The starting design was a 66-residue minibinder set against a thermostable hemolysin from Rhodospirillales. All structures and binding outcomes here came from computation, not experiment.

Target sequence: MGTDRSRTEELIRGRFRKSYGADLHTLMPRLFTMADGDGQLVCAFGLREAAKERLYMEQYLDQPVESVIAERACRSVDRSQVIEVGNLASMPGNARSLIVTLTRYLYNADFHWVVFTGVTALRAAFSRLGLQPMILAAAEPSRLEPADLAKWGDYFTAAPQVMAGDIRNGYRMLEATASSGPVSWR

Starting design: MRVRPRAPDRGLYEVELDGVTFYVVRPSPRRVFVLVEVEADQPRSPLERVLRHAREVARRVLRLLR

The two are predicted to dock like this:
Amino acid sequence: MGTDRSRTEELIRGRFRKSYGADLHTLMPRLFTMADGDGQLVCAFGLREAAKERLYMEQYLDQPVESVIAERACRSVDRSQVIEVGNLASMPGNARSLIVTLTRYLYNADFHWVVFTGVTALRAAFSRLGLQPMILAAAEPSRLEPADLAKWGDYFTAAPQVMAGDIRNGYRMLEATASSGPVSWR
Amino acid sequence: MRVRPRAPDRGLYEVELDGVTFYVVRPSPRRVFVLVEVEADQPRSPLERVLRHAREVARRVLRLLR
């Protein structure tokens, strides 16, 4: 079997292989796993802190991420409050739980901006929860080295975009929706 | 086992069990999860122990906060 990290990596790699034919080798430096009440691993995500290193998605940008966010949001952004999320993986039926969990964790960890690269399906999942991340740039495959690009399978045919979310605003939106009881409206 | 609510009205609780810190999350009324950060390059850790107890830990955390 492997380390605890390797079980999480197997979940992530399996979902990306199934969805895109991707063969991801290097994953995010900090990995998190969600387990349900039966102990089944159902979701995973990875984090990279902008204060500690260059972000993976910054290869798609012409400026540091905090500058791009600041320009788009029309307010100053402290790089130390920016965190990259990647390797988002969810077994069927758990996407809402993953997004809510991620947002709560990041809010309580005192991050202000989450950045990520996602395809239209992910953006649609955010929209169903009342969340509207800002688009920072297209994730152009020409920005990757050819060997790295090959590892992504057909991921880029889904036209992924680099996006940023205001964590505190997202947290408030998700808590308001939970309090109002969206189940009672459906 | 020690339980510290991080956002009690928001369903996030920090739990310390056998030297392992993890979280219990209730993203909706009927869904409860355990959230664990897995250490890079570590030998096997207590993740298996935490996951085996996930149902009981989640149940106890939610009951203690009622």

The binder's fourth strand paired with a target strand, with Val34, Val36 and the following loop residue Val38 making backbone hydrogen bonds to target Ala35, Thr33 and Leu31. Its second and third strands lay against the target helix carrying Ser97, Thr101 and Asn108. The binder's own helix reached target Asp4 and Arg7 at one end and the loop around Gly37 farther along.

## Mutant 1: Leu12Phe

Leu12, on the binder's second strand, packed against target Asn108. With phenylalanine there, predicted binding was unchanged. The ring also reached target Arg104 and Tyr105, but the broader contact brought no evident benefit.

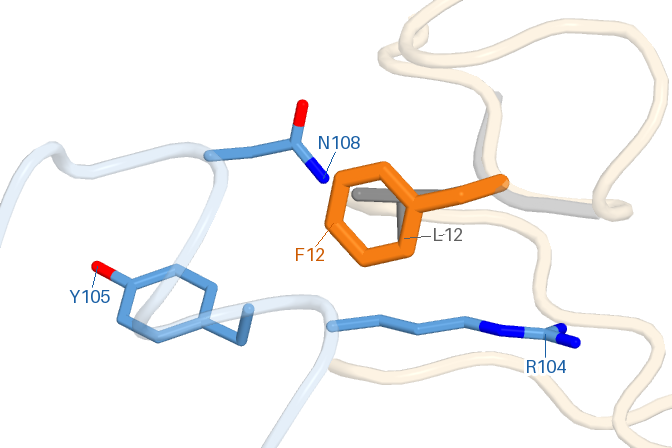
Leu12Phe beside target Arg104, Tyr105 and Asn108, with the old side chain gray, the new one orange and target residues blue. In every panel, a dashed line is a polar contact in that particular model; the text counts only contacts that most of the models share.

## Mutant 2: Asp9Gly

Binder loop residue Asp9 only grazed target Glu175. Removing its side chain left predicted binding about the same. Glycine brushed target Tyr171 instead, suggesting a peripheral position.

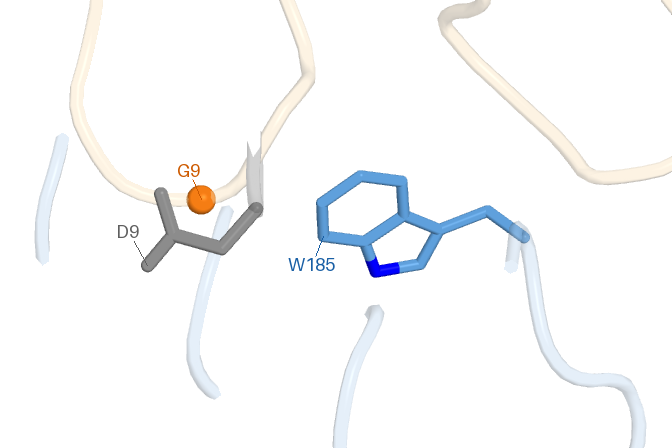
Asp9Gly with target Trp185.

## Mutant 3: Ala58Val

Ala58, in the binder's helix, had no steady target contact. Valine made no real difference to predicted binding. It just reached target Gly37, probably too lightly to matter.

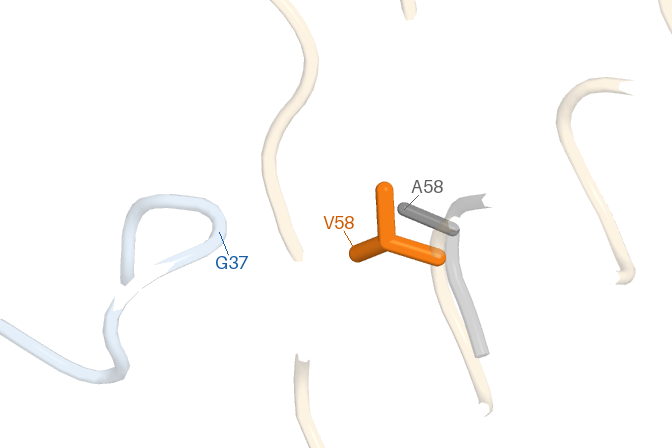
Ala58Val with target Gly37.

## Mutant 4: Gly11Gln

Gly11, in a binder loop, made only glancing contact with target Arg104. Predicted binding held level. Glutamine hydrogen-bonded to Arg104 and packed against it and target Glu175, but such polar contacts may only have replaced those with water.

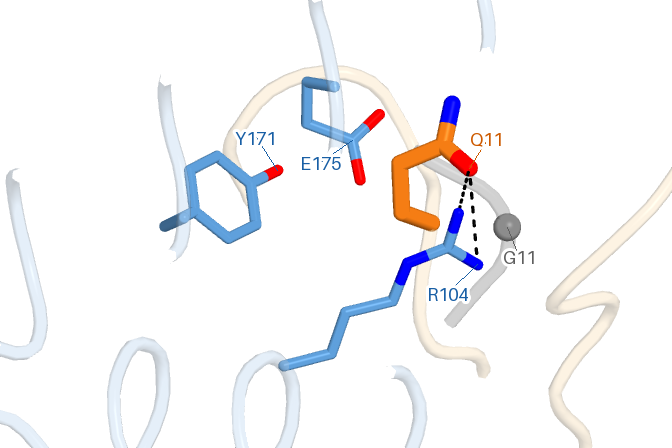
Gly11Gln with target Arg104, Tyr171 and Glu175.

## Mutant 5: Pro27Met + Glu39Gln + Ala54Phe

Pro27, on the binder's third strand, packed against target Ser97 and Val100 and made a backbone hydrogen bond to Arg96. Glu39 grazed target Arg5, and Ala54 the Gly37 loop. The mutant's predicted binding matched the working design's.

Met27 added target Thr101 but lost the hydrogen bond, and Phe54 packed against target Asp36 and Gly37. Losses elsewhere, including binder Arg55's salt bridge to target Asp38, may have offset the added packing.

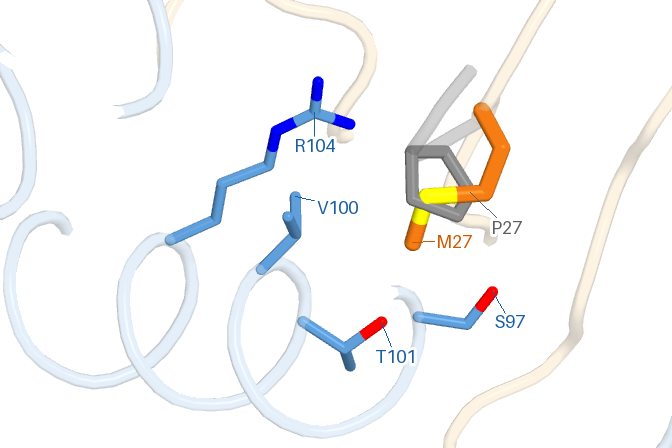
Pro27Met with target Ser97, Val100, Thr101 and Arg104.

## Mutant 6: Val32Pro + Val36Leu + Ala40Asp

Binder Val32 skimmed target Ala35 to Gly37, Val36 paired with target Thr33, and loop residue Ala40 brushed target Arg5. Predicted binding was neither stronger nor weaker. Leu36 kept the pairing, which uses only backbone atoms, and Asp40 formed a salt bridge with Arg5 without a net gain for the mutant.

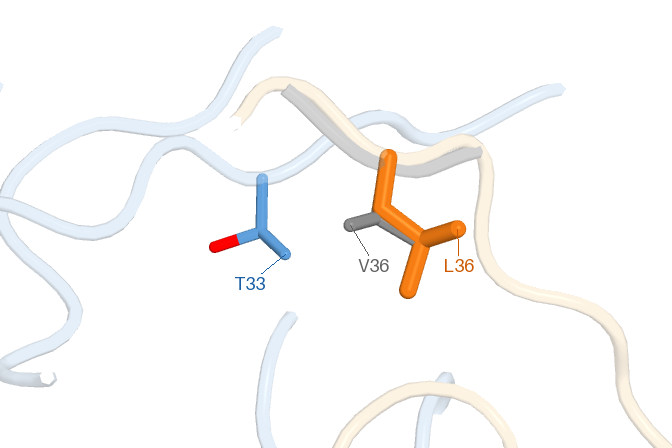
Val36Leu with target Thr33.

## Mutant 7: Arg10Leu + Val34Asp + Val38Phe + Pro46Arg

Binder Val34 and Val38 flanked the strand pairing, and Val38 also nestled among target Asp4, Arg5, Thr8 and Leu31. Arg10 had no stable contact, and Pro46 grazed target Asp4. Predicted binding was far weaker, and the binder could not be placed reliably. Aspartate suits strands poorly and phenylalanine may have overfilled Val38's niche, but no mutation could be blamed individually.

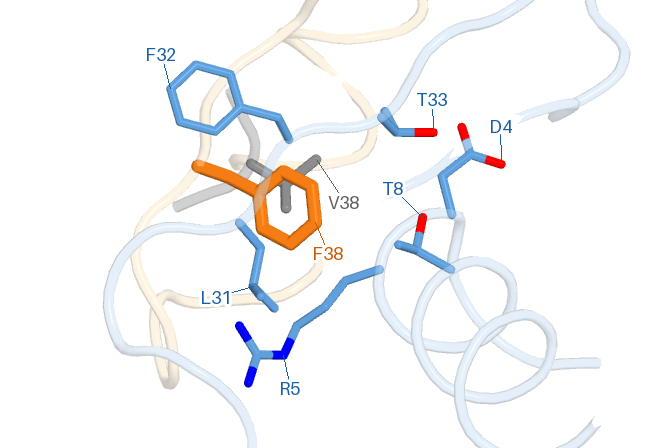
Val38Phe with target Asp4, Arg5, Thr8, Leu31, Phe32 and Thr33.

## Mutant 8: Arg6His + Val32Met + Arg55Lys

Binder Arg6 packed against target Asn108, and Val32 skimmed target Ala35 to Gly37. Arg55 made a backbone hydrogen bond to target Gly37 and a salt bridge to Asp38. There was no appreciable change in predicted binding. The new residues all touched the target only lightly, so the arginines' contacts appeared dispensable.

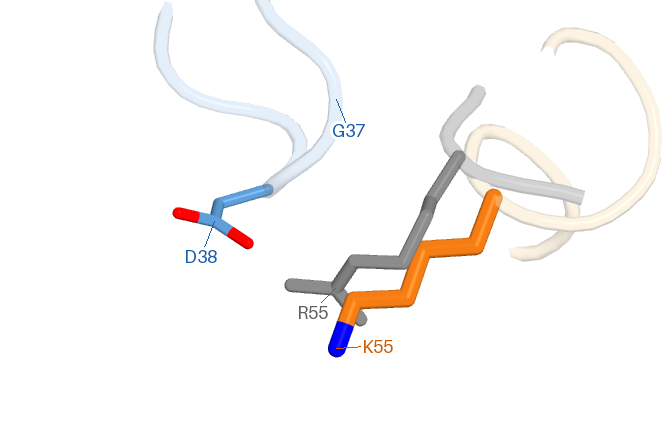
Arg55Lys with target Gly37 and Asp38.

## Mutant 9: Tyr23Ile + Pro27Phe + Val32Ser + Phe33Trp

Binder Tyr23 packed against target Tyr105, Pro27 met target Arg96, Ser97 and Val100, and Val32 lay near target Gly37. Phe33 rested on target Met34, Ala35, Asp36, Val42 and Ser97. The combination weakened predicted binding.

Ile23 lost Tyr105, Phe27 reached target Trp185 but lost the bond to Arg96, and Trp33 lost Ala35 and Val42. Lost aromatic packing or poorly fitting larger rings could have been responsible.

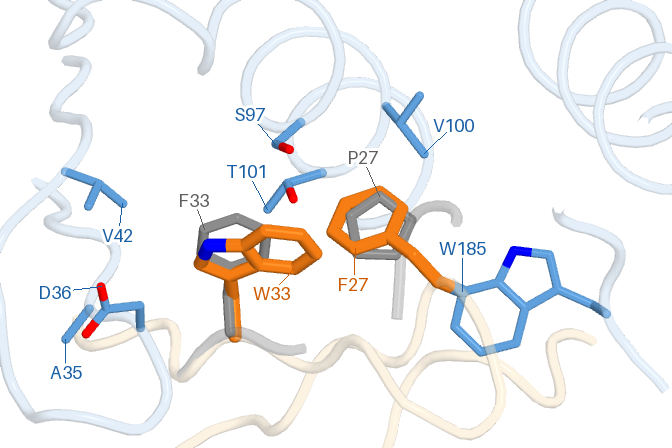
Phe33Trp and Pro27Phe with target Ala35, Asp36, Val42, Ser97, Val100, Thr101 and Trp185.

## Mutant 10: Arg10Lys + Glu37Arg + Val38Ile + Ala40Ser

Binder Glu37 formed a salt bridge with target Arg30, and Val38 occupied its niche by target Thr8. Arg10 and Ala40 made little or no contact. Predicted binding came out weaker.

Arg37 put a positive charge beside Arg30, making repulsion a plausible cause. Ile38 also traded target Thr8 for Thr33, and Lys10's new contacts with target Tyr107, Asn108 and Tyr171 did not compensate.

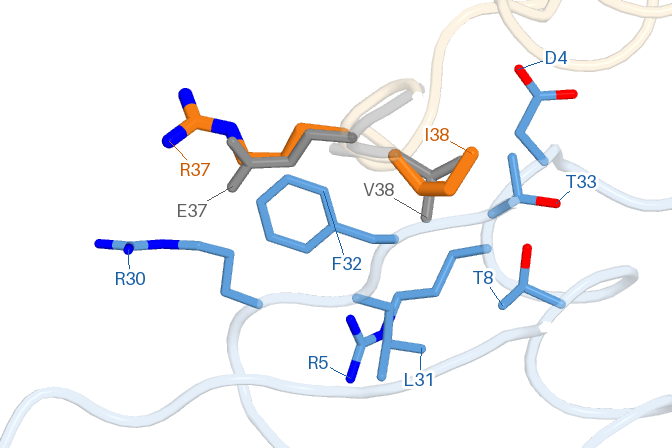
Val38Ile and Glu37Arg with target Asp4, Arg5, Thr8, Arg30, Leu31, Phe32 and Thr33.

## Mutant 11: Val25Ser + Pro27Leu + Val36Leu + Arg55Pro

On the binder's third strand, Val25 packed against target Thr101, and Pro27 met target Arg96, Ser97 and Val100. Val36 paired with target Thr33, and Arg55 held target Gly37 and Asp38. Predicted binding was stronger, and this became the working design.

Ser25 hydrogen-bonded to target Thr101 and Arg104, so its small hydroxyl may have suited this polar patch. Leu27 kept the packing on Ser97 and Val100, Leu36 kept the pairing, and Pro55 gave up Arg55's bonds. No mutation's share of the gain was isolated.

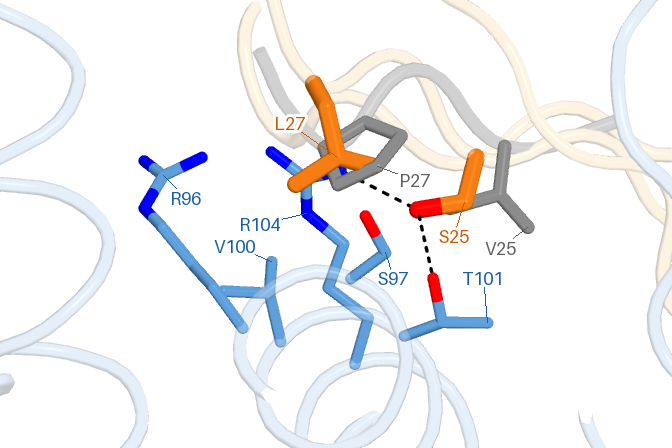
Pro27Leu and Val25Ser with target Arg96, Ser97, Val100, Thr101 and Arg104.

## Mutant 12: Ala40Lys + Ala54Ser + Ala58Arg

These binder alanines sat at the fringe, Ala40 near target Thr3 and Arg5 and the others near target Gly37. Predicted binding stayed where it was. Lys40 packed against Arg5 while Ser54 and Arg58 made no lasting contact, consistent with tolerant edge positions.

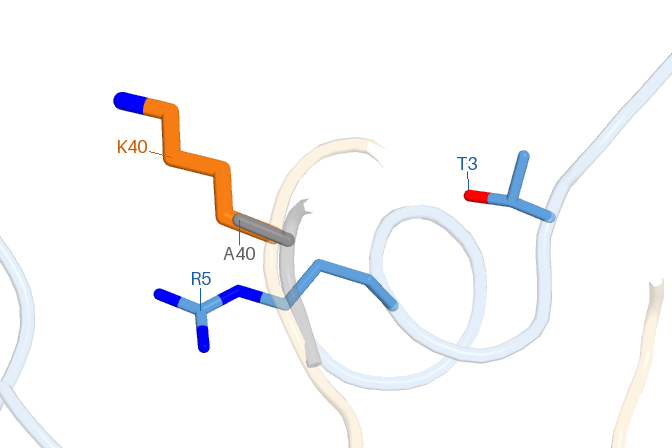
Ala40Lys with target Thr3 and Arg5.

## Mutant 13: Leu35Lys

Leu35, midway along the binder's pairing strand, packed against target Phe32, Phe45, Thr101 and Tyr105. This single mutation made predicted binding much weaker, leaving no dependable placement for the binder. Burying a charge in that largely aromatic pocket was the likely cost.

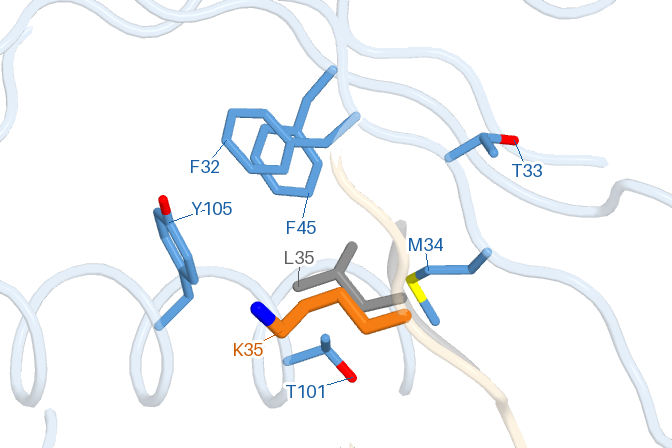
Leu35Lys with target Phe32, Thr33, Met34, Phe45, Thr101 and Tyr105.

## Mutant 14: Glu48Asp

Glu48, in the binder's helix, had bridged to target Arg7 at the start but had no steady contact in the working design. Aspartate strengthened predicted binding and was carried forward. It restored the salt bridge, and binder Glu39 gained a backbone hydrogen bond to target Arg5. The shorter side chain may have held its charge in a better position.

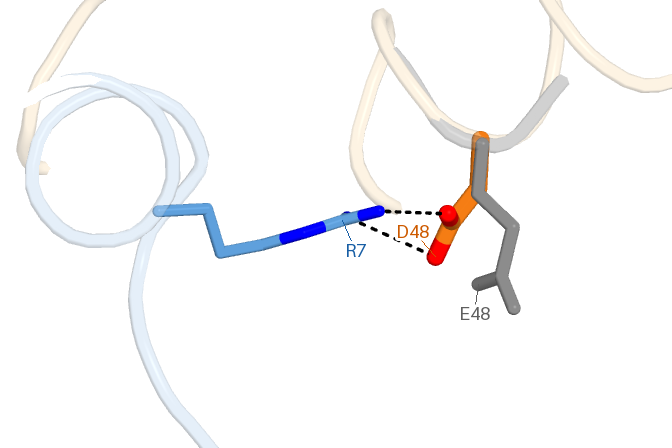
Glu48Asp with target Arg7.

## Mutant 15: Leu12Phe

Binder Leu12 now packed against target Arg104 as well as Asn108. In this setting, phenylalanine gave weaker predicted binding and was not kept. It again reached target Tyr105, while binder Glu39 lost its bond to target Arg5. The local contacts did not explain the difference from mutant 1.

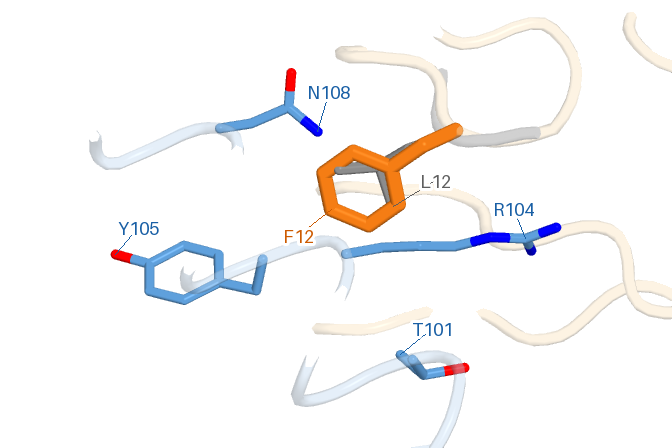
Leu12Phe with target Thr101, Arg104, Tyr105 and Asn108.

## Mutant 16: Leu12Phe + Phe33Val + Val34Leu

Binder Leu12 lay against target Arg104 and Asn108, Phe33 covered target Met34, Asp36, Val42 and Ser97, and Val34 paired with target Ala35. Together the mutations produced stronger predicted binding, and all were kept.

Phe12 added target Tyr105, Val33 packed against target Met34 and Thr101, and Leu34 preserved the pairing. Binder Leu35 also gained Met34, perhaps because the smaller Val33 let the strand settle. Since Leu12Phe alone had been unfavorable, the gain apparently required one or both of the other mutations.

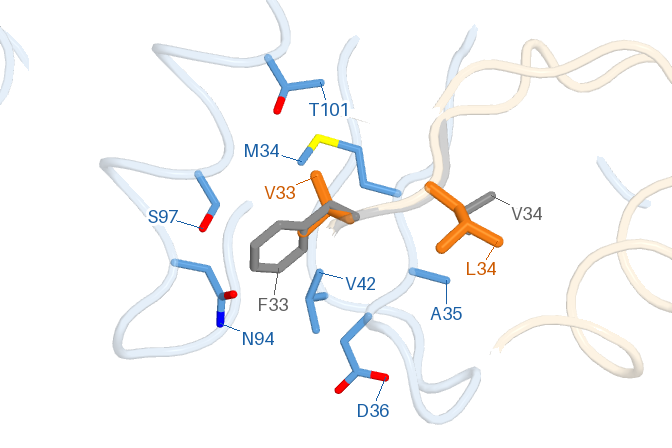
Phe33Val and Val34Leu with target Met34, Ala35, Asp36, Val42, Asn94, Ser97 and Thr101.

## The final design and what the predictions favored

Mutant 16 was the best design overall, with a confidently modelled interface and far stronger predicted binding than the start. It carried Leu12Phe + Val25Ser + Pro27Leu + Phe33Val + Val34Leu + Val36Leu + Glu48Asp + Arg55Pro.

Final design: MRVRPRAPDRGFYEVELDGVTFYVSRLSPRRVVLLLEVEADQPRSPLDRVLRHAPEVARRVLRLLR

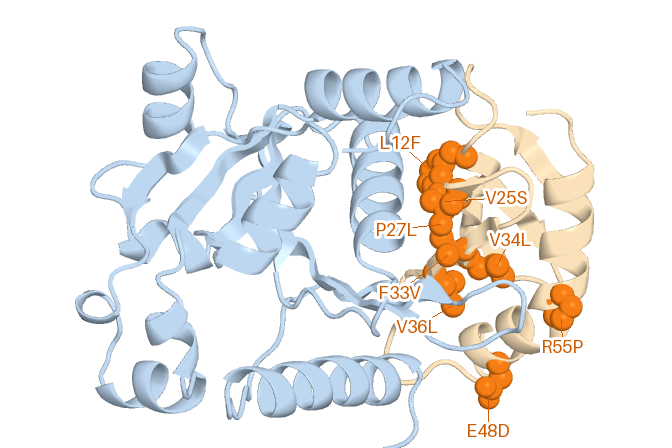
The final complex, with the target pale blue, the binder pale orange and side chains that differ from the start as orange spheres.

The predictions favored backbone pairing with target Leu31, Thr33 and Ala35, with valine or leucine at binder positions 34 and 36 and valine at 38. Central to this was a hydrophobic side chain at binder position 35, facing target Phe32, Phe45 and Tyr105. Acidic residues at binder positions 37 and 48 complemented target Arg30 and Arg7.

Against the target helix, the favored combination was Phe12, Tyr23, a small polar Ser25, and aliphatic Leu27 and Val33, although none was shown to help alone. Binder positions 9, 11, 40, 54, 55 and 58 tolerated changes.

The clearest thing to avoid was a buried charge at binder position 35. A positive charge at 37, aspartate at 34 and bulkier side chains at 33 or 38 were also suspect, having appeared only in combinations with weaker predicted binding.